# Fitting a nanobody to a strand and helical patch of a host attachment protein

The site on the host attachment protein from Oceanibaculum posed a mixed chemical problem. A strand offered backbone groups that need hydrogen bonds when buried, while a helical stretch presented leucines and phenylalanines with arginines close by. A nanobody had to cover the greasy surface without stranding the polar groups.

Every structure and binding outcome here was predicted by computer, and none was measured.

Target sequence: MSKTMWFIVADGAQARIFANEAEKGGLALVTQLRNDKARLPGAKLGRDKPTRVQESANPGRSANEPHVDPKSKEKQRFAHQLGSHIEEAAKKDKFASFVLVAPARAAREIRAALGNASRDRLLGIVNKDLSWVGDADMATHVQGFGRRLQRPRIFARLFPGQPVPK

Starting nanobody: QVQLQESGGGLVQPGGSLRLSCAASGFTLEFSYLSWVRQAPGEGREWVSDISPFNGRTYYADSVKGRFTIARDNVKNTLYLLMDSLKSDDTAVYYCARLVLDFDRPRLVTYWGQGTQVTVSS

Backbone model:
Amino acid sequence: MSKTMWFIVADGAQARIFANEAEKGGLALVTQLRNDKARLPGAKLGRDKPTRVQESANPGRSANEPHVDPKSKEKQRFAHQLGSHIEEAAKKDKFASFVLVAPARAAREIRAALGNASRDRLLGIVNKDLSWVGDADMATHVQGFGRRLQRPRIFARLFPGQPVPK
Amino acid sequence: QVQLQESGGGLVQPGGSLRLSCAASGFTLEFSYLSWVRQAPGEGREWVSDISPFNGRTYYADSVKGRFTIARDNVKNTLYLLMDSLKSDDTAVYYCARLVLDFDRPRLVTYWGQGTQVTVSS
């Protein structure tokens, strides 16, 4: 069995996978995934920044309300790409468990893309955007998550009608 | 694939001791939230003890604090509950459980063992 815990720090367009390394007292970057199309604002597709107005060249596509935003579509594709990567790594026993750190929408989409092997290894989710944090500083941001988990109010959700443990 | 198997229950006199075991397969126990939960006859389930995968800290319900100790053997992938100074009120089926936590939202997935009976009577 693997003895590695992963911290997967992601948003809708990129992810960094860090492994907890006891010897160094920190985290090591294992993998980085990116989808540049998901990072572009809808207004920047192609080289046509004024094309939000330019979308008139495709009138049927410029109706914003009922259509799936192309940026949102690319973010969904990235979530599936990341989910598949995690599942393949789990099937190969590359990690024992992982914490997913992502904004709430990205976290929901990534969770939906997990298979059974990765779902069985999910330890928890933190709805934070840490994409701005550099690799060298990441350990200080993620180490605090253990303290926040010491008194999980989740016991009441497991045992409805039971007192919350002290 | 994920399985939890409890053992070590039995009949014991008040003041006695028992050690419960929970053998885990399909996941690495060291890096999981693990919990002991008990259910007395005709009662709801009662949380007993937790161990955190982040720092190994242990937590206990007030009713067992000072008498019970949760521990794990990462080589054997086995969780233990060491029970001392047993009372008749400790009579229950004891389950081990694995939790998946949503730190910001109430969403939980739990795996349960089959349970092991502990009976404390004279």

Numbering runs sequentially along each chain and follows no antibody scheme. At the start, the binder's CDR3 paired with the backbone of target L123 and I125, CDR2 set F54 among hydrophobic side chains, and framework residues covered target F155 and F159. Each candidate was made from the best design so far, called the parent, and compared with it.

## 1. D102->F

In the starting parent, CDR3 residue D102 formed a salt bridge with target R111. The D102->F variant was predicted to engage the target more strongly than the parent did.

The new ring lay against target R111 and I125, although the binder lost some contact with target I154, R157 and L158. Burying nonpolar surface probably paid better than an ion pair competing with water. This candidate became the parent.

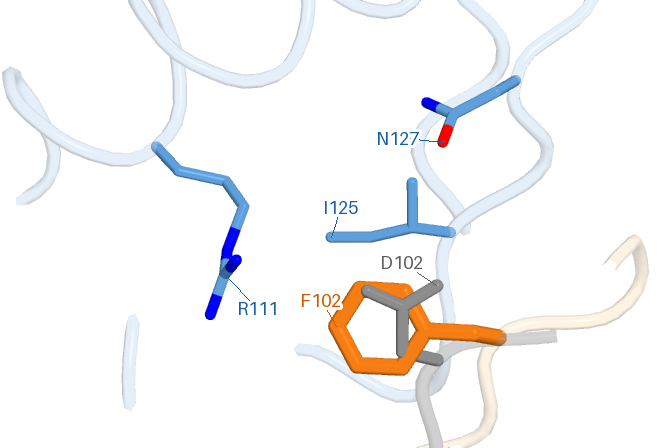
D102->F beside target R111, I125 and N127, with the old side chain gray, the new one orange and target residues blue. Dashes in these pictures mark polar contacts in a single prediction; the text counts only contacts that most of the models share.

## 2. R98->Y

Binder R98, at the base of CDR3, hydrogen-bonded to the backbone of target D120 and L122. Computed against the parent, R98->Y came out strongly negative for binding.

The variant had no reliable bound arrangement. Arginine can donate hydrogen bonds to neighboring carbonyls at once, and tyrosine presumably could not reproduce that anchor.

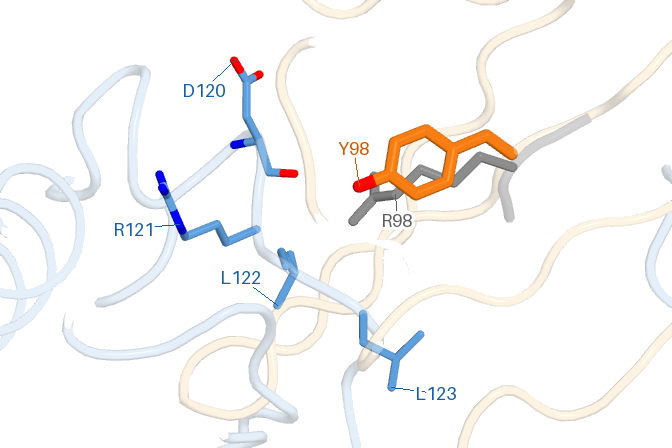
R98->Y laid onto the parent's pose, near target D120, R121, L122 and L123.

## 3. V100->I

V100 in CDR3 rested against target L122. The expected effect of V100->I on affinity was detrimental.

Isoleucine still touched L122. Elsewhere, contacts appeared with target M1, K128 and V164, while binder D50 left target F155. These changes did not clearly explain the loss, though room beside the strand may have been tight.

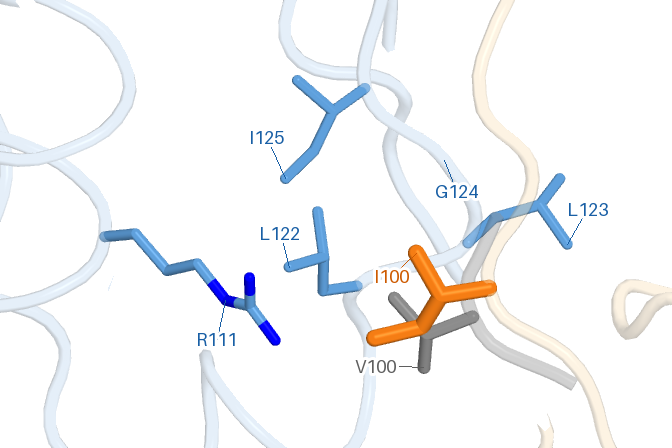
V100->I with target R111 and the stretch from L122 to I125.

## 4. F102->E

Binder F102 covered target R111 and I125. When F102->E was introduced into the parent, predicted binding was weakened.

Glutamate restored a salt bridge to R111 but gave up I125. Both acids had now ranked below phenylalanine, suggesting that this position benefited more from hydrophobic coverage than from charge pairing.

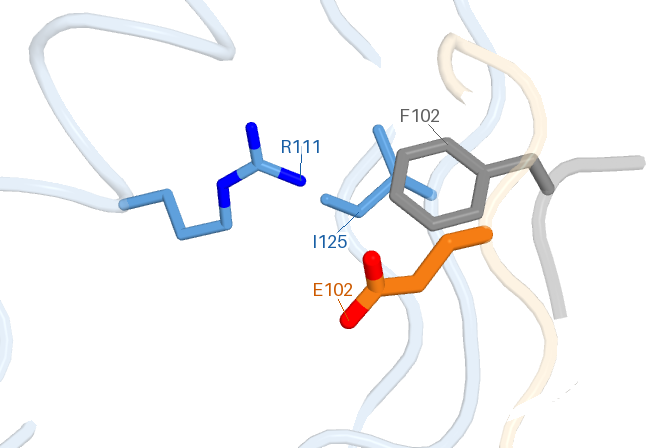
F102->E next to target R111 and I125.

## 5. P53->E

P53 in CDR2 sat against target L123. The P53->E variant was modelled as engaging the target far less strongly than the parent did.

No trustworthy complex emerged. A carboxylate beside leucine would be costly to strip of water, and removing proline may also have loosened the turn that presented binder F54.

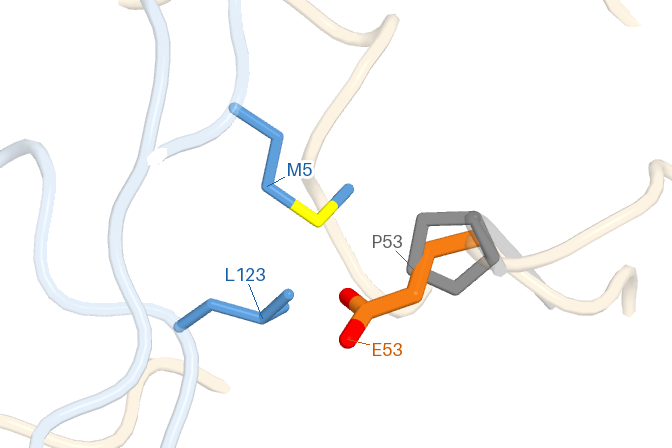
P53->E superimposed on the parent's pose, with target M5 and L123.

## 6. L108->P

L108, late in CDR3, touched target L158. The computed outcome of L108->P was strongly negative for binding relative to the parent.

Proline made no lasting target contact, and binder D50 lost target F155. Because proline restricts the backbone and lacks an amide hydrogen, it may have distorted the loop.

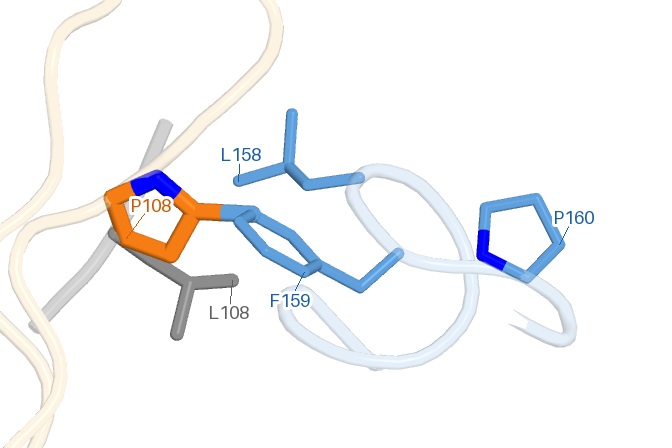
L108->P near target L158, F159 and P160.

## 7. S35->F

S35, at the end of CDR1, only grazed target F159. The predicted effect of S35->F on affinity was detrimental.

The ring reached target F155, but the binder shifted and its D50 lost that same residue. Binder D104 gained a hydrogen bond to target N127. The added bulk likely made its contact at the expense of the overall fit.

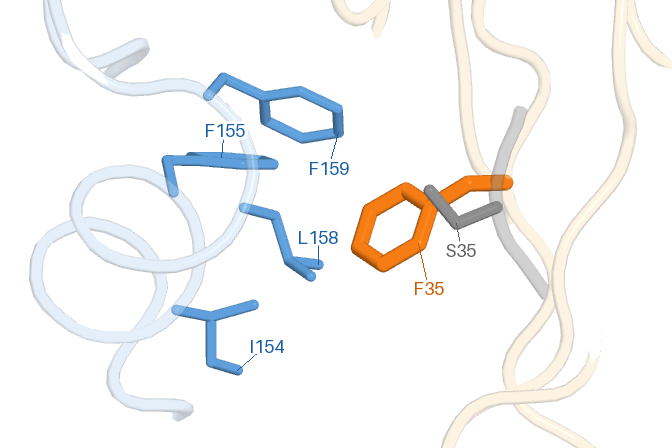
S35->F with target I154, F155, L158 and F159.

## 8. D104->Y

D104 in CDR3 leaned on target N127. With D104->Y introduced into the parent, modelled binding was greatly weakened.

The binder could not be placed with confidence. Either the large ring or the missing negative charge could have been responsible, and this candidate did not separate them.

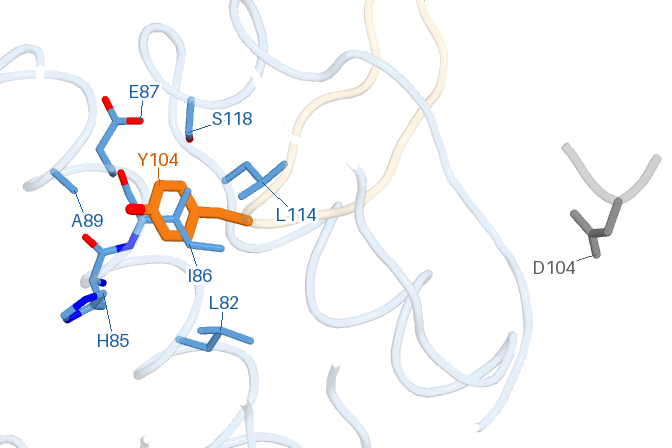
D104->Y laid onto the parent's pose, with target residues including L82, H85, I86 and L114.

## 9. D104->A

This substitution trimmed the same binder aspartate, which lay against target N127, to a methyl group. The D104->A variant was predicted to engage the target far less strongly than the parent did.

Again there was no dependable pose. Since a small residue fared poorly too, bulk alone was an unlikely explanation. The aspartate itself seemed to matter, through its charge or its influence on loop shape.

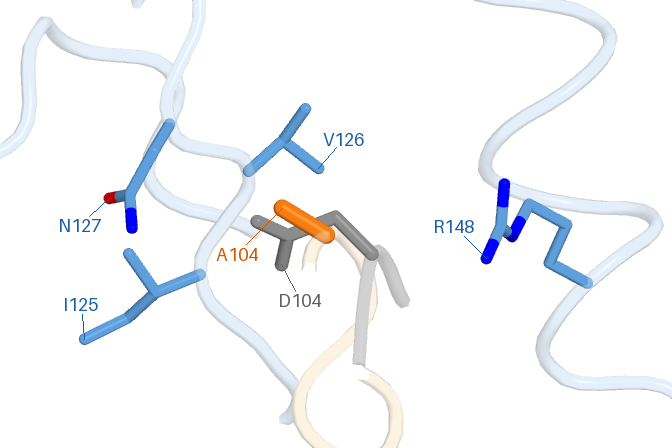
D104->A with target I125, V126, N127 and R148.

## 10. L108->E

Binder L108 still made its nonpolar contact with target L158. Computed against the parent, L108->E was positive for binding.

Glutamate formed a salt bridge with target R111. Binder Y33 and S52 gained contacts with target Q150, while some packing on target M5 and F7 disappeared. Leucine was evidently dispensable, so the earlier proline result probably reflected backbone restriction. An acid here could pair with R111 while the binder kept F102, and this candidate became the parent.

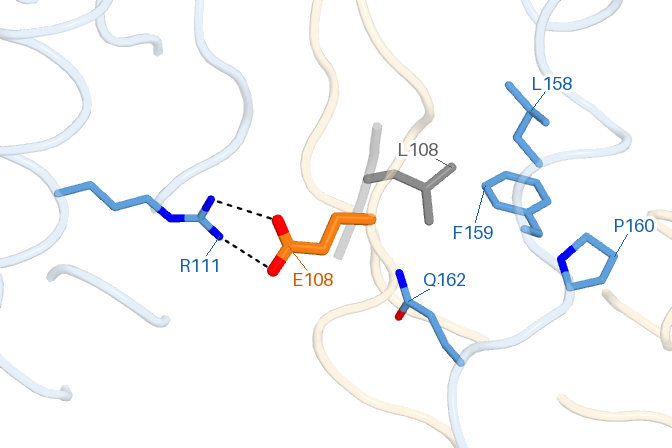
L108->E with target R111, L158, F159, P160 and Q162.

## 11. V100->I

This substitution recurred in the parent carrying E108, where binder V100 still touched target L122. Its expected effect on affinity was detrimental.

Isoleucine kept L122, and binder R45 gained target Q162, so the contacts offered no clear cause. The same result in two backgrounds suggested that valine was the better size.

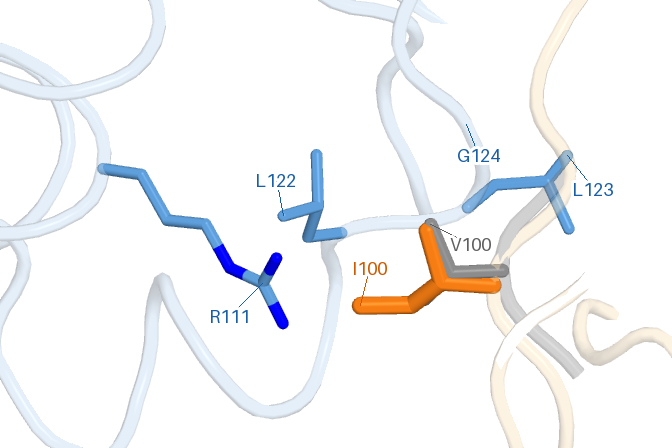
V100->I beside target R111, L122, L123 and G124.

## 12. L101->H

L101 in CDR3 paired its backbone with target L123 and I125 and laid its side chain on target L149. When L101->H was introduced, predicted binding was weakened severely.

Histidine retained those contacts and added a hydrogen bond to the L149 backbone. However, binder F103 lost L149, and binder R98 lost its bond to target L122. A polar ring probably disturbed the hydrophobic cluster more than the extra bond could repay.

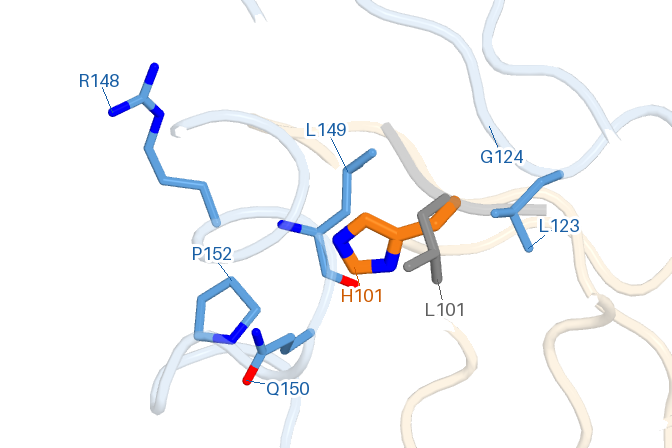
L101->H among target L123, G124, R148, L149 and Q150.

## 13. F31->N

F31 in CDR1 lay against target K3 and A96, and its backbone hydrogen-bonded to target S97. The F31->N variant was expected to engage the target less strongly than the parent did.

Asparagine kept only A96, and binder Y111 lost its packing against target D120. The smaller, polar side chain likely covered this end of the site less well.

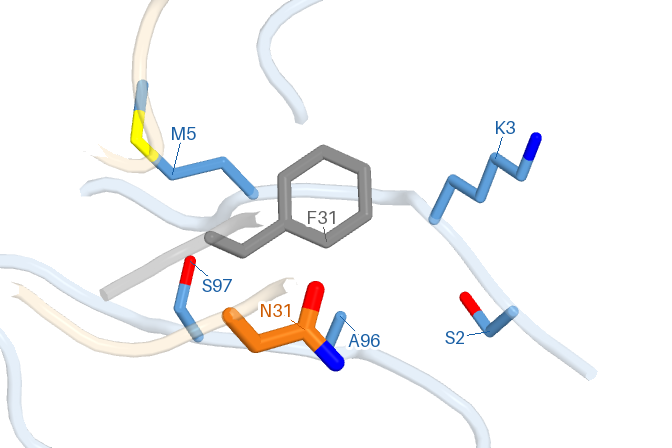
F31->N near target S2, K3, M5, A96 and S97.

## 14. L99->G

L99 in CDR3 made only glancing contact with target L122 and L123. The computed outcome of L99->G against the parent was strongly positive for binding.

Glycine hardly touched them either, but its neighbors changed. Binder V100 reached target G124, binder D104 formed a salt bridge with target R148, and binder R107 bonded to the backbone of target Q150. A repulsive approach between binder R105 and target R111 vanished, as did hydrogen bonds from binder S52 and Y59 to Q150. Less bulk or more backbone freedom probably let CDR3 settle differently. This candidate became the parent.

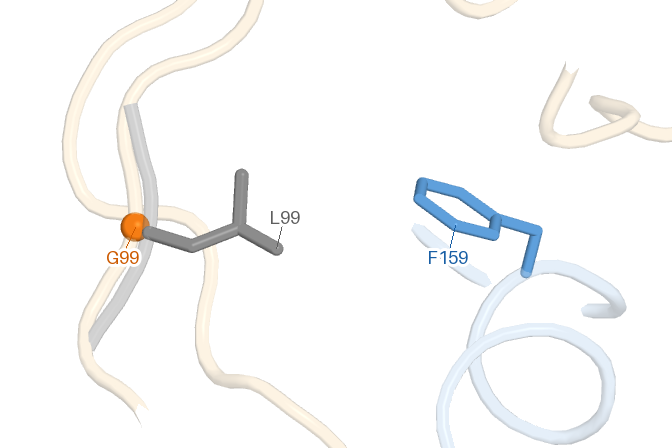
L99->G shown with target F159.

## 15. S52->A

S52 in CDR2 nestled against target Q150. The predicted effect of S52->A on affinity was highly detrimental.

Alanine scarcely reached Q150, and the binder moved. Despite some new contacts, it lost the links from its F31, W47 and F54 to target S97, F155 and V99, respectively. The serine hydroxyl may have helped hold CDR2 in shape.

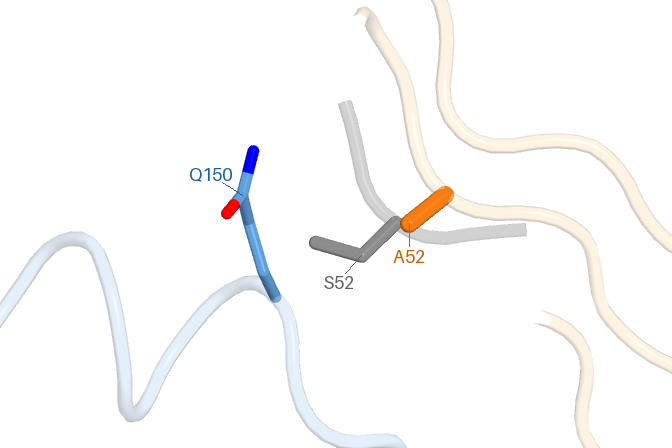
S52->A beside target Q150.

## 16. D104->Q

Binder D104 was now paired with target R148. When D104->Q was introduced into the parent, computed binding was sharply weakened.

Glutamine found no stable partner. Binder F103 gained a backbone bond to target I125 but left target F145, and binder R107 lost its bond to target Q150. Every replacement tried at 104 had removed the carboxylate and ranked far lower, pointing to a need for its charge, its short geometry or both.

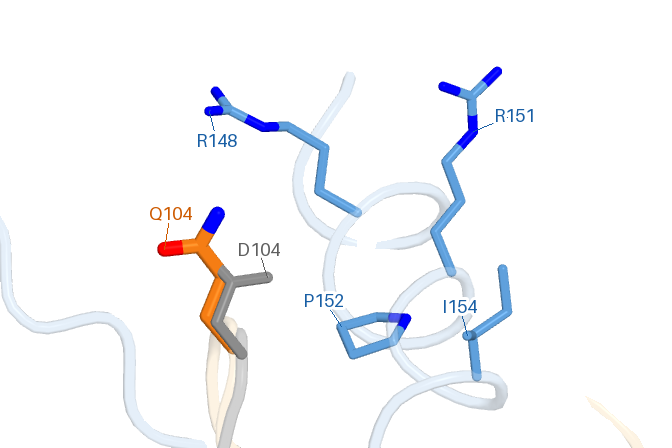
D104->Q with target R148, R151, P152 and I154.

## 17. S35->A

In this parent, binder S35 had no persistent contact with the target. The S35->A variant was predicted to engage the target about as strongly as the parent did.

Alanine also stayed clear, while binder F31 picked up target M5. Together with the phenylalanine result, this suggested that small size mattered more here than the hydroxyl. The parent was retained.

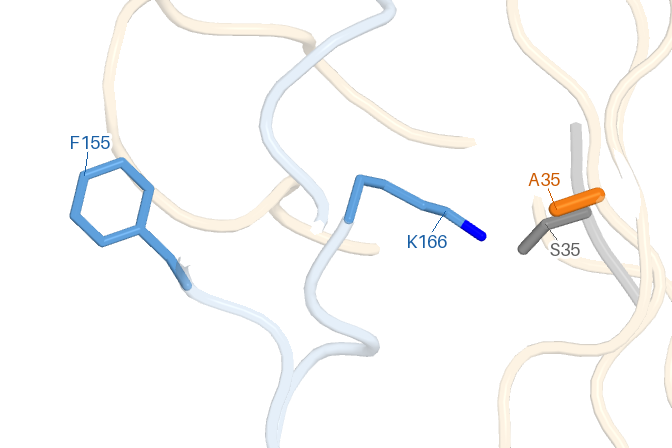
S35->A with target F155 and K166.

## 18. Y111->R

Binder Y111, at the end of CDR3, lay against target D120 and hydrogen-bonded to it. Computed against the parent, Y111->R was essentially flat for binding.

The new arginine made no steady contact, despite the nearby acid. The tyrosine's interactions therefore seemed to contribute little, and the substitution was not carried forward.

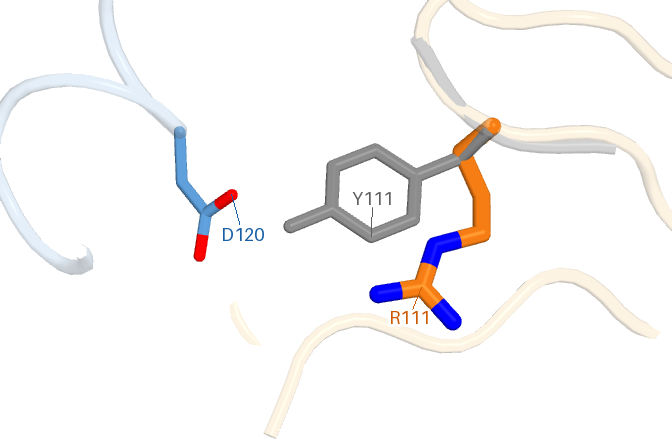
Binder Y111->R near target D120.

## The best design and what the target wants

The best design was candidate 14, which combined L99->G, D102->F and L108->E. Its predicted binding was far better than that of the start, and its interface was modelled with confidence.

Final nanobody: QVQLQESGGGLVQPGGSLRLSCAASGFTLEFSYLSWVRQAPGEGREWVSDISPFNGRTYYADSVKGRFTIARDNVKNTLYLLMDSLKSDDTAVYYCARGVLFFDRPREVTYWGQGTQVTVSS

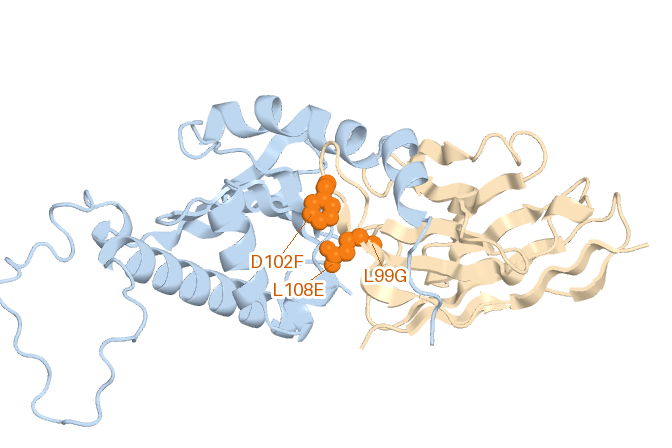
The final complex, with the target pale blue, the binder pale orange and the side chains that differ from the start as orange spheres.

The predictions favor a CDR3 that pairs its backbone with target L123 and I125 and surrounds those bonds with nonpolar side chains. On the binder, that means valine at 100, leucine at 101 and phenylalanine at 102, with glycine at 99 apparently letting the loop settle. Charges are favored at particular places: binder D104 toward target R148, binder E108 toward target R111, and binder R98 toward the backbone of target D120.

Outside CDR3, they favor keeping binder F31, S52 and P53, with a small residue at 35. Binder F54, F103 and the framework face over target F155 and F159 supplied further hydrophobic contact, though no substitution tested them. Binder position 111 tolerated arginine.

The changes they disfavor in the binder are extra bulk at 35 or 100, polar replacements at 31 or 101, acids at 53 or 102, proline at 108, and loss of S52, R98 or D104.